Engineer: The target is a type II toxin-antitoxin system YhaV family toxin from Alteromonas.

Target sequence: MKVHGWTFYWHKAFQIIYSNLLSEVVKLSEKDPDHFDQHPTFKLYESVNNCIFHRVAPDPAHKQFNLGDTFRERNMKHWRRVKKGMPYRFRLFFQYNSGEGAILLAWLNDHSTLRKHNAKTDVYTVFKKKVASGEIPNSFNDLLKECTAAQIQKSS

Starting binder: DKEISKIKRLIKILEALLSVAIKKIKSSSSDKKKKEKLVRIIARLKQLLVYLRFFFAFFSSEEEEEEE

Predicted structure:
């Protein structure tokens, strides 16, 4: 499967978590260059990249990204999340728009916000708060305005 | 630009590890299991290098736009 000419953008909320994860992976690779590939932190980083390039990019509209009934906010139905291909209790949130040809990577949780039903730290509870506070814009256009422009083009 | 620096550093580390793995597979004369494991490691490192090189280009493009 090739990447389908989507323009990828990401929000600073995603970039912060991604950058922290990248820093940890760099440290692991320096500390244990022969075995760092077995560490859960490296596997998380590898999974995040695989999900972006091999699950989201080929078909961001796929039903696997539907939020489901636990996300009952009517004004948030346009949000999508990656669960399949992610390690246990991790989620990646995004929006897309076919008219703009764009995918917006908005947020990825970390160990402080693992999926945990009925917890204040639960990934979905925290995500809803970030959107409600305006830390992560809810609308596609507002989110795009805050995102960093990116191009992911691979045609064959 | 902190992301760019981290990506460059990881690329360099992965390229070094890839070189070592390739060297090990060449010197591993008849151990089929060891060769198969090294082949899988090489494939994973190559795939991750593709992702990192893509992100490096992306972050470099972002810095260029901000300067304008």
């Amino acid at each position: 499967m090739k990447v389908h000419g989507w323009t990828f953008y990401w929000h600073k909320a995603f970039q912060i978590i991604y950058s922290n994860l990248l820093s940890e992976v760099v440290k692991l690779s320096e500390k244990d260059p022969d075995h760092f590939d077995q560490h859960p932190t490296f596997k998380l980083y590898e999974s995040v990249n695989n999900c972006i390039f091999h699950r989201v990019a080929p078909d961001p509209a796929h039903k696997q990204f539907n939020l489901g009934d636990t996300f009952r906010e009517r004004n948030m139905k346009h949000w999508r999340r990656v669960k399949k291909g992610m390690p246990y209790r991790f989620r990646l949130f995004f929006q897309y728009n076919s008219g703009e040809g764009a995918i917006l990577l908005a947020w990825l949780n970390d160990h402080s916000t693992l999926r945990k039903h009925n917890a204040k730290t639960d990934v979905y509870t925290v995500f809803k708060k970030k959107v409600a506070s305006g830390e992560i814009p809810n609308s596609f256009n507002d989110l795009l305005k805050e995102c960093t422009a990116a191009q992911i083009q691979k045609s064959s | 630009d902190k992301e760019i620096s981290k990506i460059k550093r990881l690329i360099k580390i992965l390229e070094a590890l890839l070189s070592v793995a390739i060297k090990k597979i060449k010197s591993s004369s008849s151990d089929k299991k060891k060769k198969e494991k090294l082949v899988r490691i090489i494939a994973r490192l190559k795939q991750l290098l593709v992702y990192l090189r893509f992100f490096f280009a992306f972050f470099s493009s972002e810095e260029e736009e901000e300067e304008e």

Analyst: Every structure and effect on binding here is computed, not measured.

Engineer: What does E3D, in the binder's first helix, do?

Analyst: It is predicted to leave binding about the same. Glutamate hydrogen-bonds to target S19 and rests against it. The shorter aspartate gives up the packing but keeps the bond and the negative charge, so the extra length seems unimportant. The starting design remains the running best.

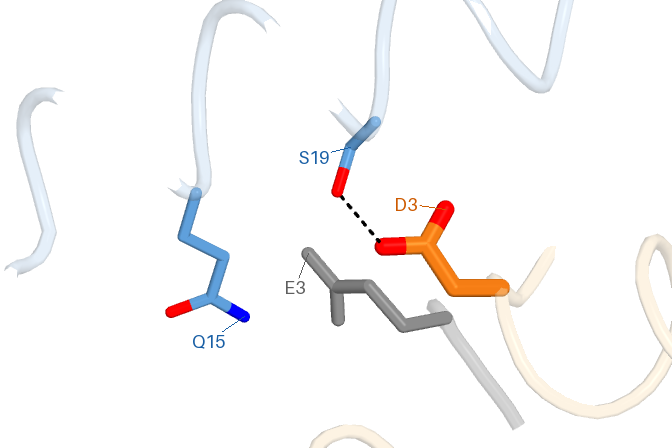
E3D near target Q15 and S19, with the old side chain gray, the new one orange and target residues blue. Throughout, dashed lines are the polar contacts of just the one model drawn; the description keeps to bonds found in a majority of the models.

Engineer: What about K37H with Y51W, both in the second helix?

Analyst: This mutant is predicted to improve binding greatly and becomes the running best. Binder K37 has no steady partner, whereas histidine touches and hydrogen-bonds to target D34. Tryptophan gives up tyrosine's hydrogen bonds to target N50 and H54, keeps N49 and F53, and adds Y45 and E46. Its broader ring may suit this partly aromatic patch, but the pose also shifts, and neither swap can be credited alone.

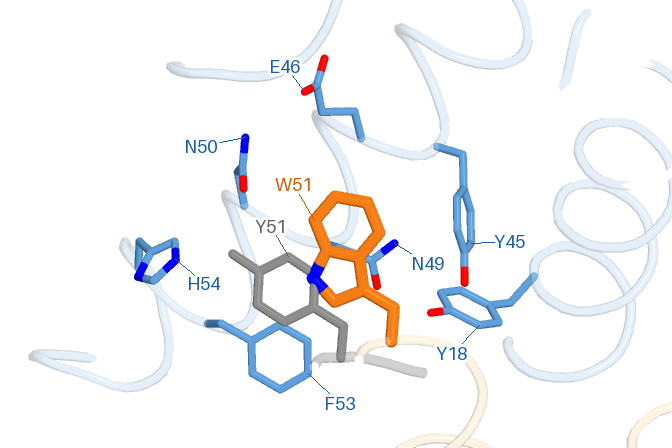
Y51W among target Y45, E46, N49, N50, F53 and H54.

Engineer: With those carried forward, how do R40A and I41V fare in the same helix?

Analyst: Together they are predicted to impair binding severely. Binder R40 hydrogen-bonds to the backbone of target D34 and forms a salt bridge with D37, while binder I41 lies against target D34 and F36. Neither smaller replacement holds a steady contact, and the binder shifts. Lost reach is a plausible cause, though each swap's share is unknown. Both are dropped.

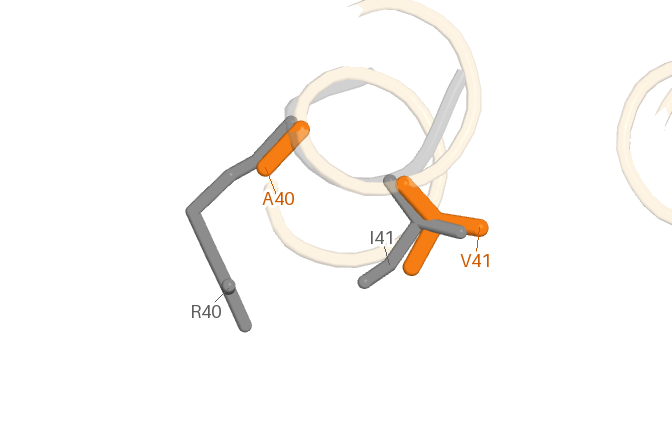
R40A and I41V, with the old binder laid onto the new pose and no target residue near enough to draw.

Engineer: And L10K, in the first helix?

Analyst: A large loss of binding is predicted, so leucine stays. It sits against target L22, S23 and V26, and lysine loses L22. The pose moves, and the binder's hydrogen bonds to target S23 and D34 disappear. A charged side chain probably fits poorly on this largely nonpolar stretch of helix.

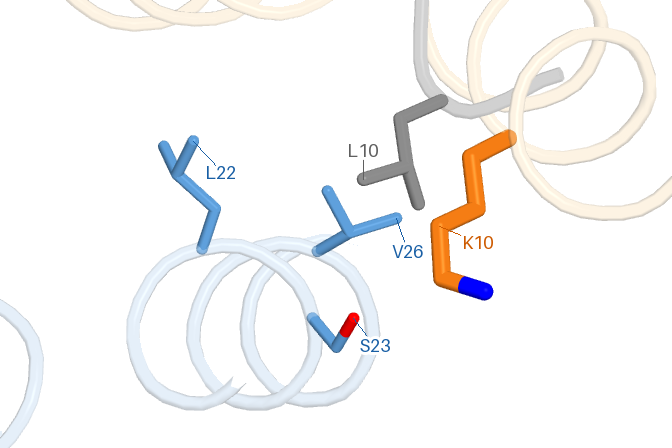
L10K beside target L22, S23 and V26.

Engineer: What happens with F55R, in the second helix?

Analyst: That swap is predicted to impair binding sharply and is not kept. Phenylalanine nestles against target W10 and Y18. The arginine mutant cannot be placed reliably, so its contacts are unknown, but trading a ring for a charge between aromatic neighbours is the likely problem.

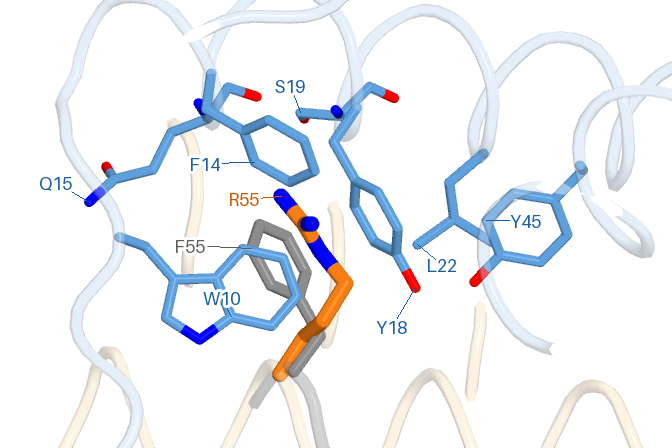
F55R laid onto the earlier design's pose, near target W10, Q15, Y18 and S19.

Engineer: How about reversing a charge in that helix with R44D?

Analyst: Predicted binding falls steeply, and arginine stays. It stretches along target F36, D37 and F42 and forms a salt bridge with D37. The mutant has no dependable pose. By inference, aspartate is too short to cover those rings and brings a negative charge close to the acidic D37.

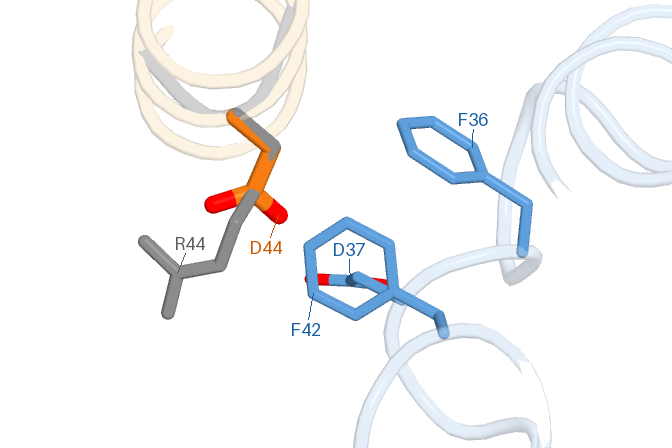
R44D laid onto the earlier design's pose, with target F36, D37 and F42.

Engineer: What comes of W51T with E62H, farther along the second helix?

Analyst: The pair is predicted to impair binding heavily and is discarded. Threonine still meets target N49 and F53 but loses tryptophan's contacts with Y45 and E46. The pose shifts, and binder L10 leaves its patch. Binder position 62 only grazes the target, at K154 before and Q151 after. That makes the missing ring the likelier cause, although this mutant does not isolate it.

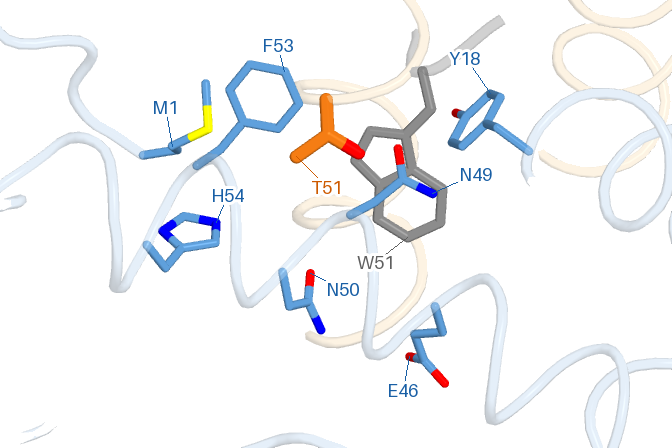
W51T with target E46, N49, N50 and F53 nearby.

Engineer: Does L17I, in the first helix, make a difference?

Analyst: It is predicted to impair binding, so L17 is retained. Leucine touches target S29 and E30, while isoleucine meets P33 and F36 in a shifted pose. Binder L10 loses target L22 and S23, and binder I13 loses target V26. The two side chains are the same size, so isoleucine's branch near the backbone may alter how the helix settles.

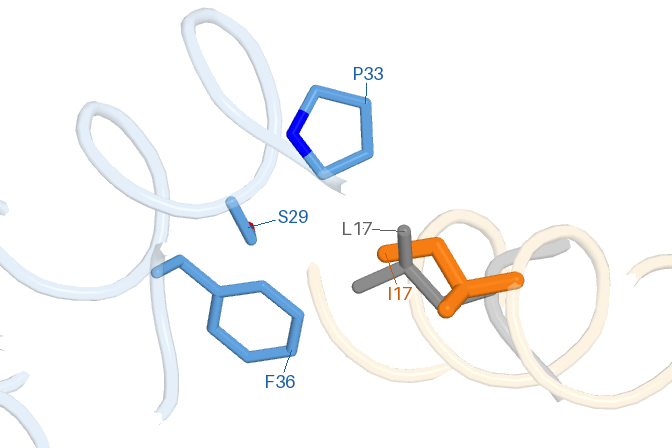
L17I near target S29, P33 and F36, with the old binder laid onto the new pose.

Engineer: And F59W, in the second helix?

Analyst: The prediction is impaired binding, and the running best is unchanged. Phenylalanine rests on target K154, whereas tryptophan lies against W10. Elsewhere, binder K6 loses its hydrogen bond to target S23 but gains packing on S19. These exchanges do not clearly explain the loss.

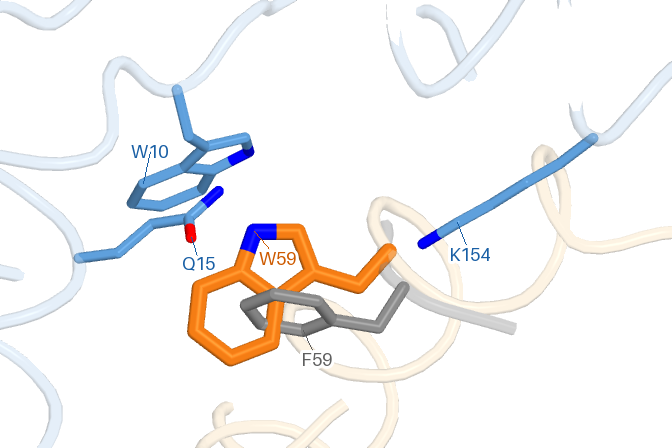
F59W with target W10, Q15 and K154.

Engineer: What about R44Q and L48K together, in the middle of that helix?

Analyst: They are predicted to impair binding greatly, and neither is kept. Binder L48 occupies a hydrophobic patch of target V25, F42 and Y45, beside the salt bridge from binder R44 to target D37. No trustworthy pose emerges for the mutant. Glutamine cannot form a salt bridge and lysine would put a charge in that patch, so either or both could be responsible.

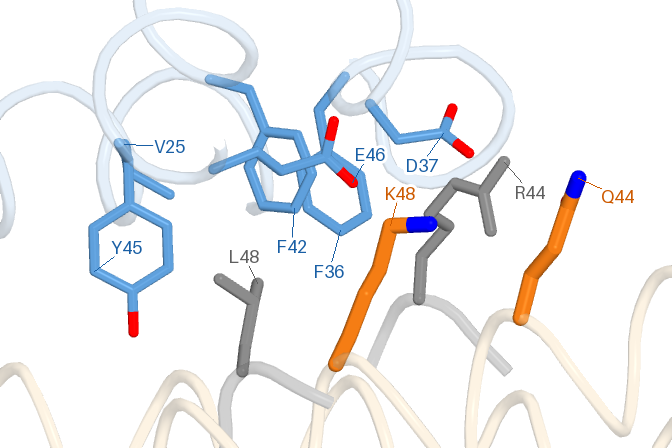
R44Q and L48K with target V25, F36, D37, F42, Y45 and E46.

Engineer: How does L10Y with R44K do, one swap in each helix?

Analyst: This combination is predicted to improve binding, making it the running best. Tyrosine covers target L22, S23 and V26, as leucine does. Lysine keeps arginine's packing on target F36, D37 and F42, but its salt bridge goes to E46 instead of D37. A long, positive side chain thus seems to suit binder position 44, though the gain cannot be assigned to either swap.

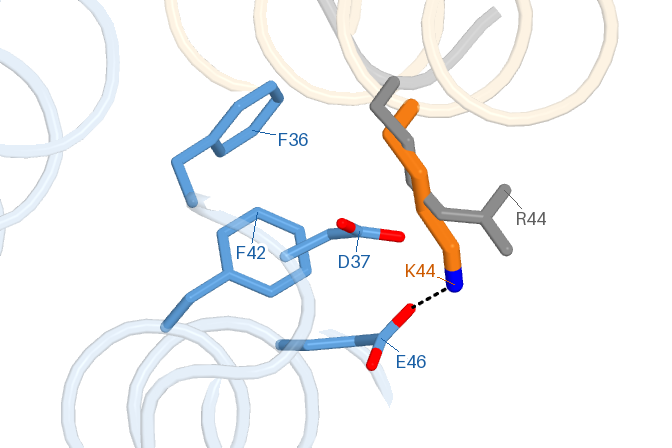
R44K among target F36, D37, F42 and E46.

Engineer: From there, what do Y10F in the first helix and E62I in the second do?

Analyst: Binding is predicted to suffer badly, so both are dropped. Phenylalanine keeps target L22 and V26, leaves S23, and reaches V25, S29, F36 and Y45. The pose shifts, and binder I13, L17 and H37 lose packing contacts. Binder position 62 has no steady partner either way. Without its hydroxyl, the ring may sink deeper and pull the binder out of register, though the swaps are not separated here. More contacts at one position need not mean a better interface.

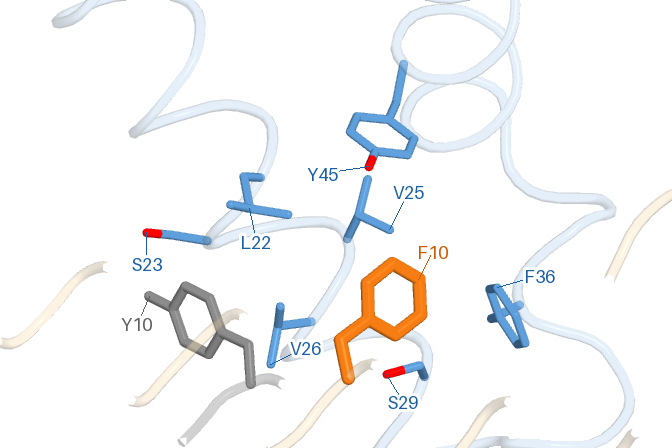
Y10F among target L22, S23, V25, V26, S29, F36 and Y45.

Engineer: What is the effect of F58N, in the second helix?

Analyst: Predicted binding holds about level, and the running best keeps F58. Phenylalanine spreads over target M1, F8, Y9 and W10. Asparagine retains only W10, which binder F59 no longer touches. The contacts do not explain why losing this packing costs so little.

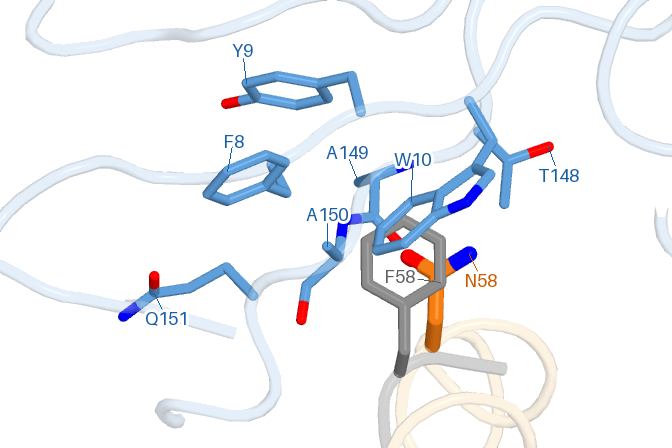
F58N near target F8, Y9, W10 and T148 to Q151.

Engineer: And F55Y, a turn earlier?

Analyst: Tyrosine is predicted to improve binding, and this mutant becomes the running best. The ring stays on target W10 and Y18, exchanges F53 for S19 and L22, and gains hydrogen bonds to Q15 and S19. Set beside the arginine mutant, this suggests the site accepts a polar tip when an aromatic ring carries it.

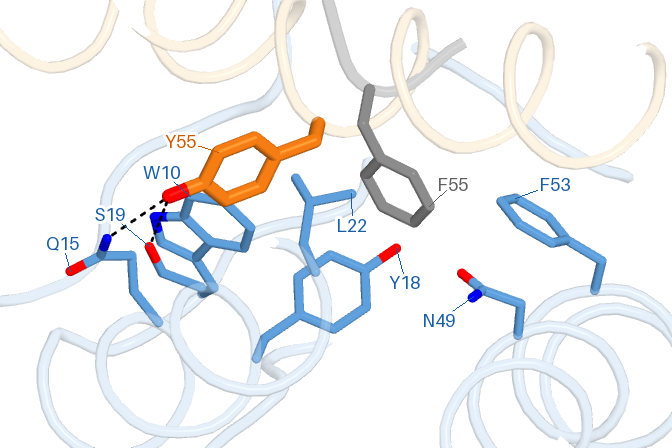
F55Y among target W10, Q15, Y18, S19, L22 and F53.

Engineer: What about L38W with S61T, both in the second helix?

Analyst: Little change in binding is predicted, and neither is carried forward. Binder L38 has no steady contact, while tryptophan reaches target D34, which binder I41 stops touching. Threonine loses serine's contact with target Q151. The gains and losses may simply offset each other.

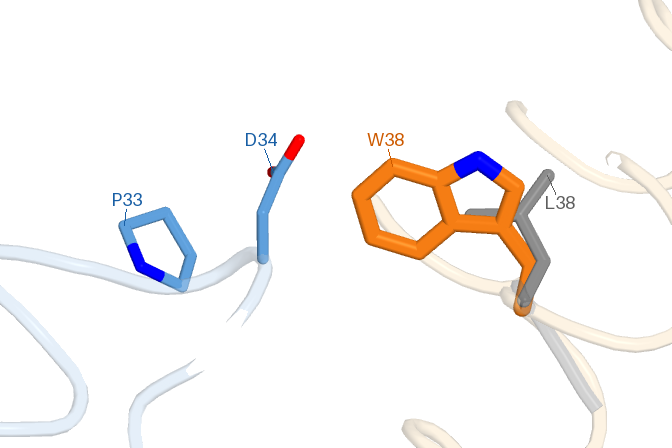
L38W beside target P33 and D34.

Engineer: How does R40N fare in that helix?

Analyst: It is predicted to bind about as well, so R40 stays. Arginine's salt bridge to target D37 and its bond to the D34 backbone give way to a hydrogen bond from asparagine to D37. Binder H37 now bonds to that backbone instead of the D34 side chain. A positive charge at binder position 40 therefore looks dispensable, at least when a polar contact remains.

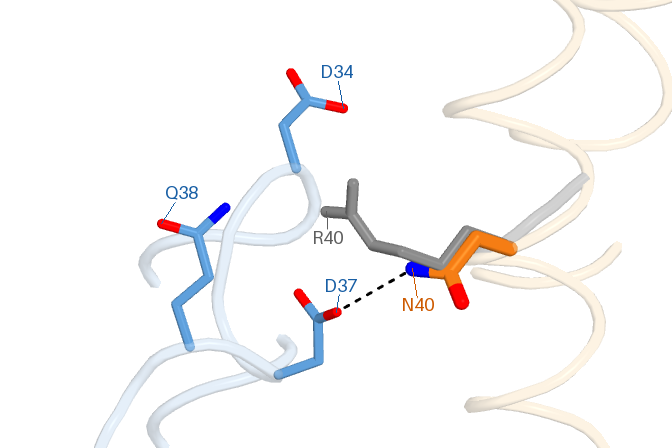
R40N with target D34, D37 and Q38.

Engineer: And A57S with S61T, also in the second helix?

Analyst: Modelled binding is essentially unchanged, and the pair is not adopted. Serine loses alanine's packing on target A150 but keeps the hydrogen bond to Q151, which joins the two backbones and needs no particular side chain. Threonine only brushes Q151, where binder S61 lies against it. This edge of the interface seems tolerant of small changes.

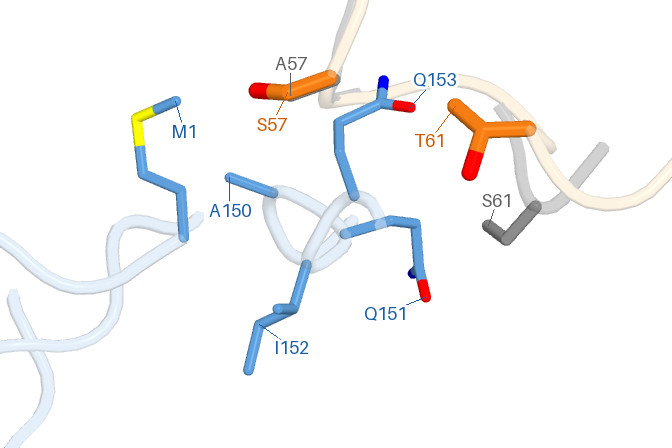
A57S and S61T near target M1, A150, Q151, I152 and Q153.

Engineer: Which design is best overall?

Analyst: The one carrying L10Y, K37H, R44K, Y51W and F55Y. It is predicted to bind far better than the start, with a confidently modelled interface.

Final binder: DKEISKIKRYIKILEALLSVAIKKIKSSSSDKKKKEHLVRIIAKLKQLLVWLRFYFAFFSSEEEEEEE

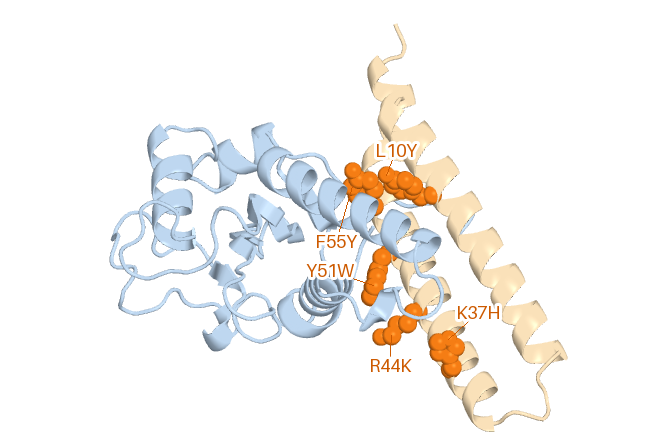
The whole final complex, with the target pale blue, the binder pale orange and side chains that differ from the start as orange spheres.

Engineer: What does this target want from a binder?

Analyst: The predictions favor aromatic rings at binder positions 10, 51 and 55. Tyrosine at 55 has the clearest support, packing against target W10 and Y18 while bonding to Q15 and S19. Tryptophan at 51 spans target Y45 to F53, and tyrosine at 10 covers target L22 and V26, bonding to S23 in the final model, although both arrive with partner swaps.

They also favor a long, positive side chain at binder position 44, near target D37 and E46, and leucine at binder position 17. Paired swaps suggest keeping binder L48 and I41 on their hydrophobic contacts and binder H37 beside target D34. Binder positions 3, 38, 40, 57, 58 and 61 each tolerate some change.

The predictions argue against a positive charge at binder position 10 or 55, an acid at 44, isoleucine at 17 and tryptophan at 59. With less certainty about the individual swap, they also disfavor phenylalanine at 10, lysine at 48, a small residue at 51, and shortening 40 and 41 together.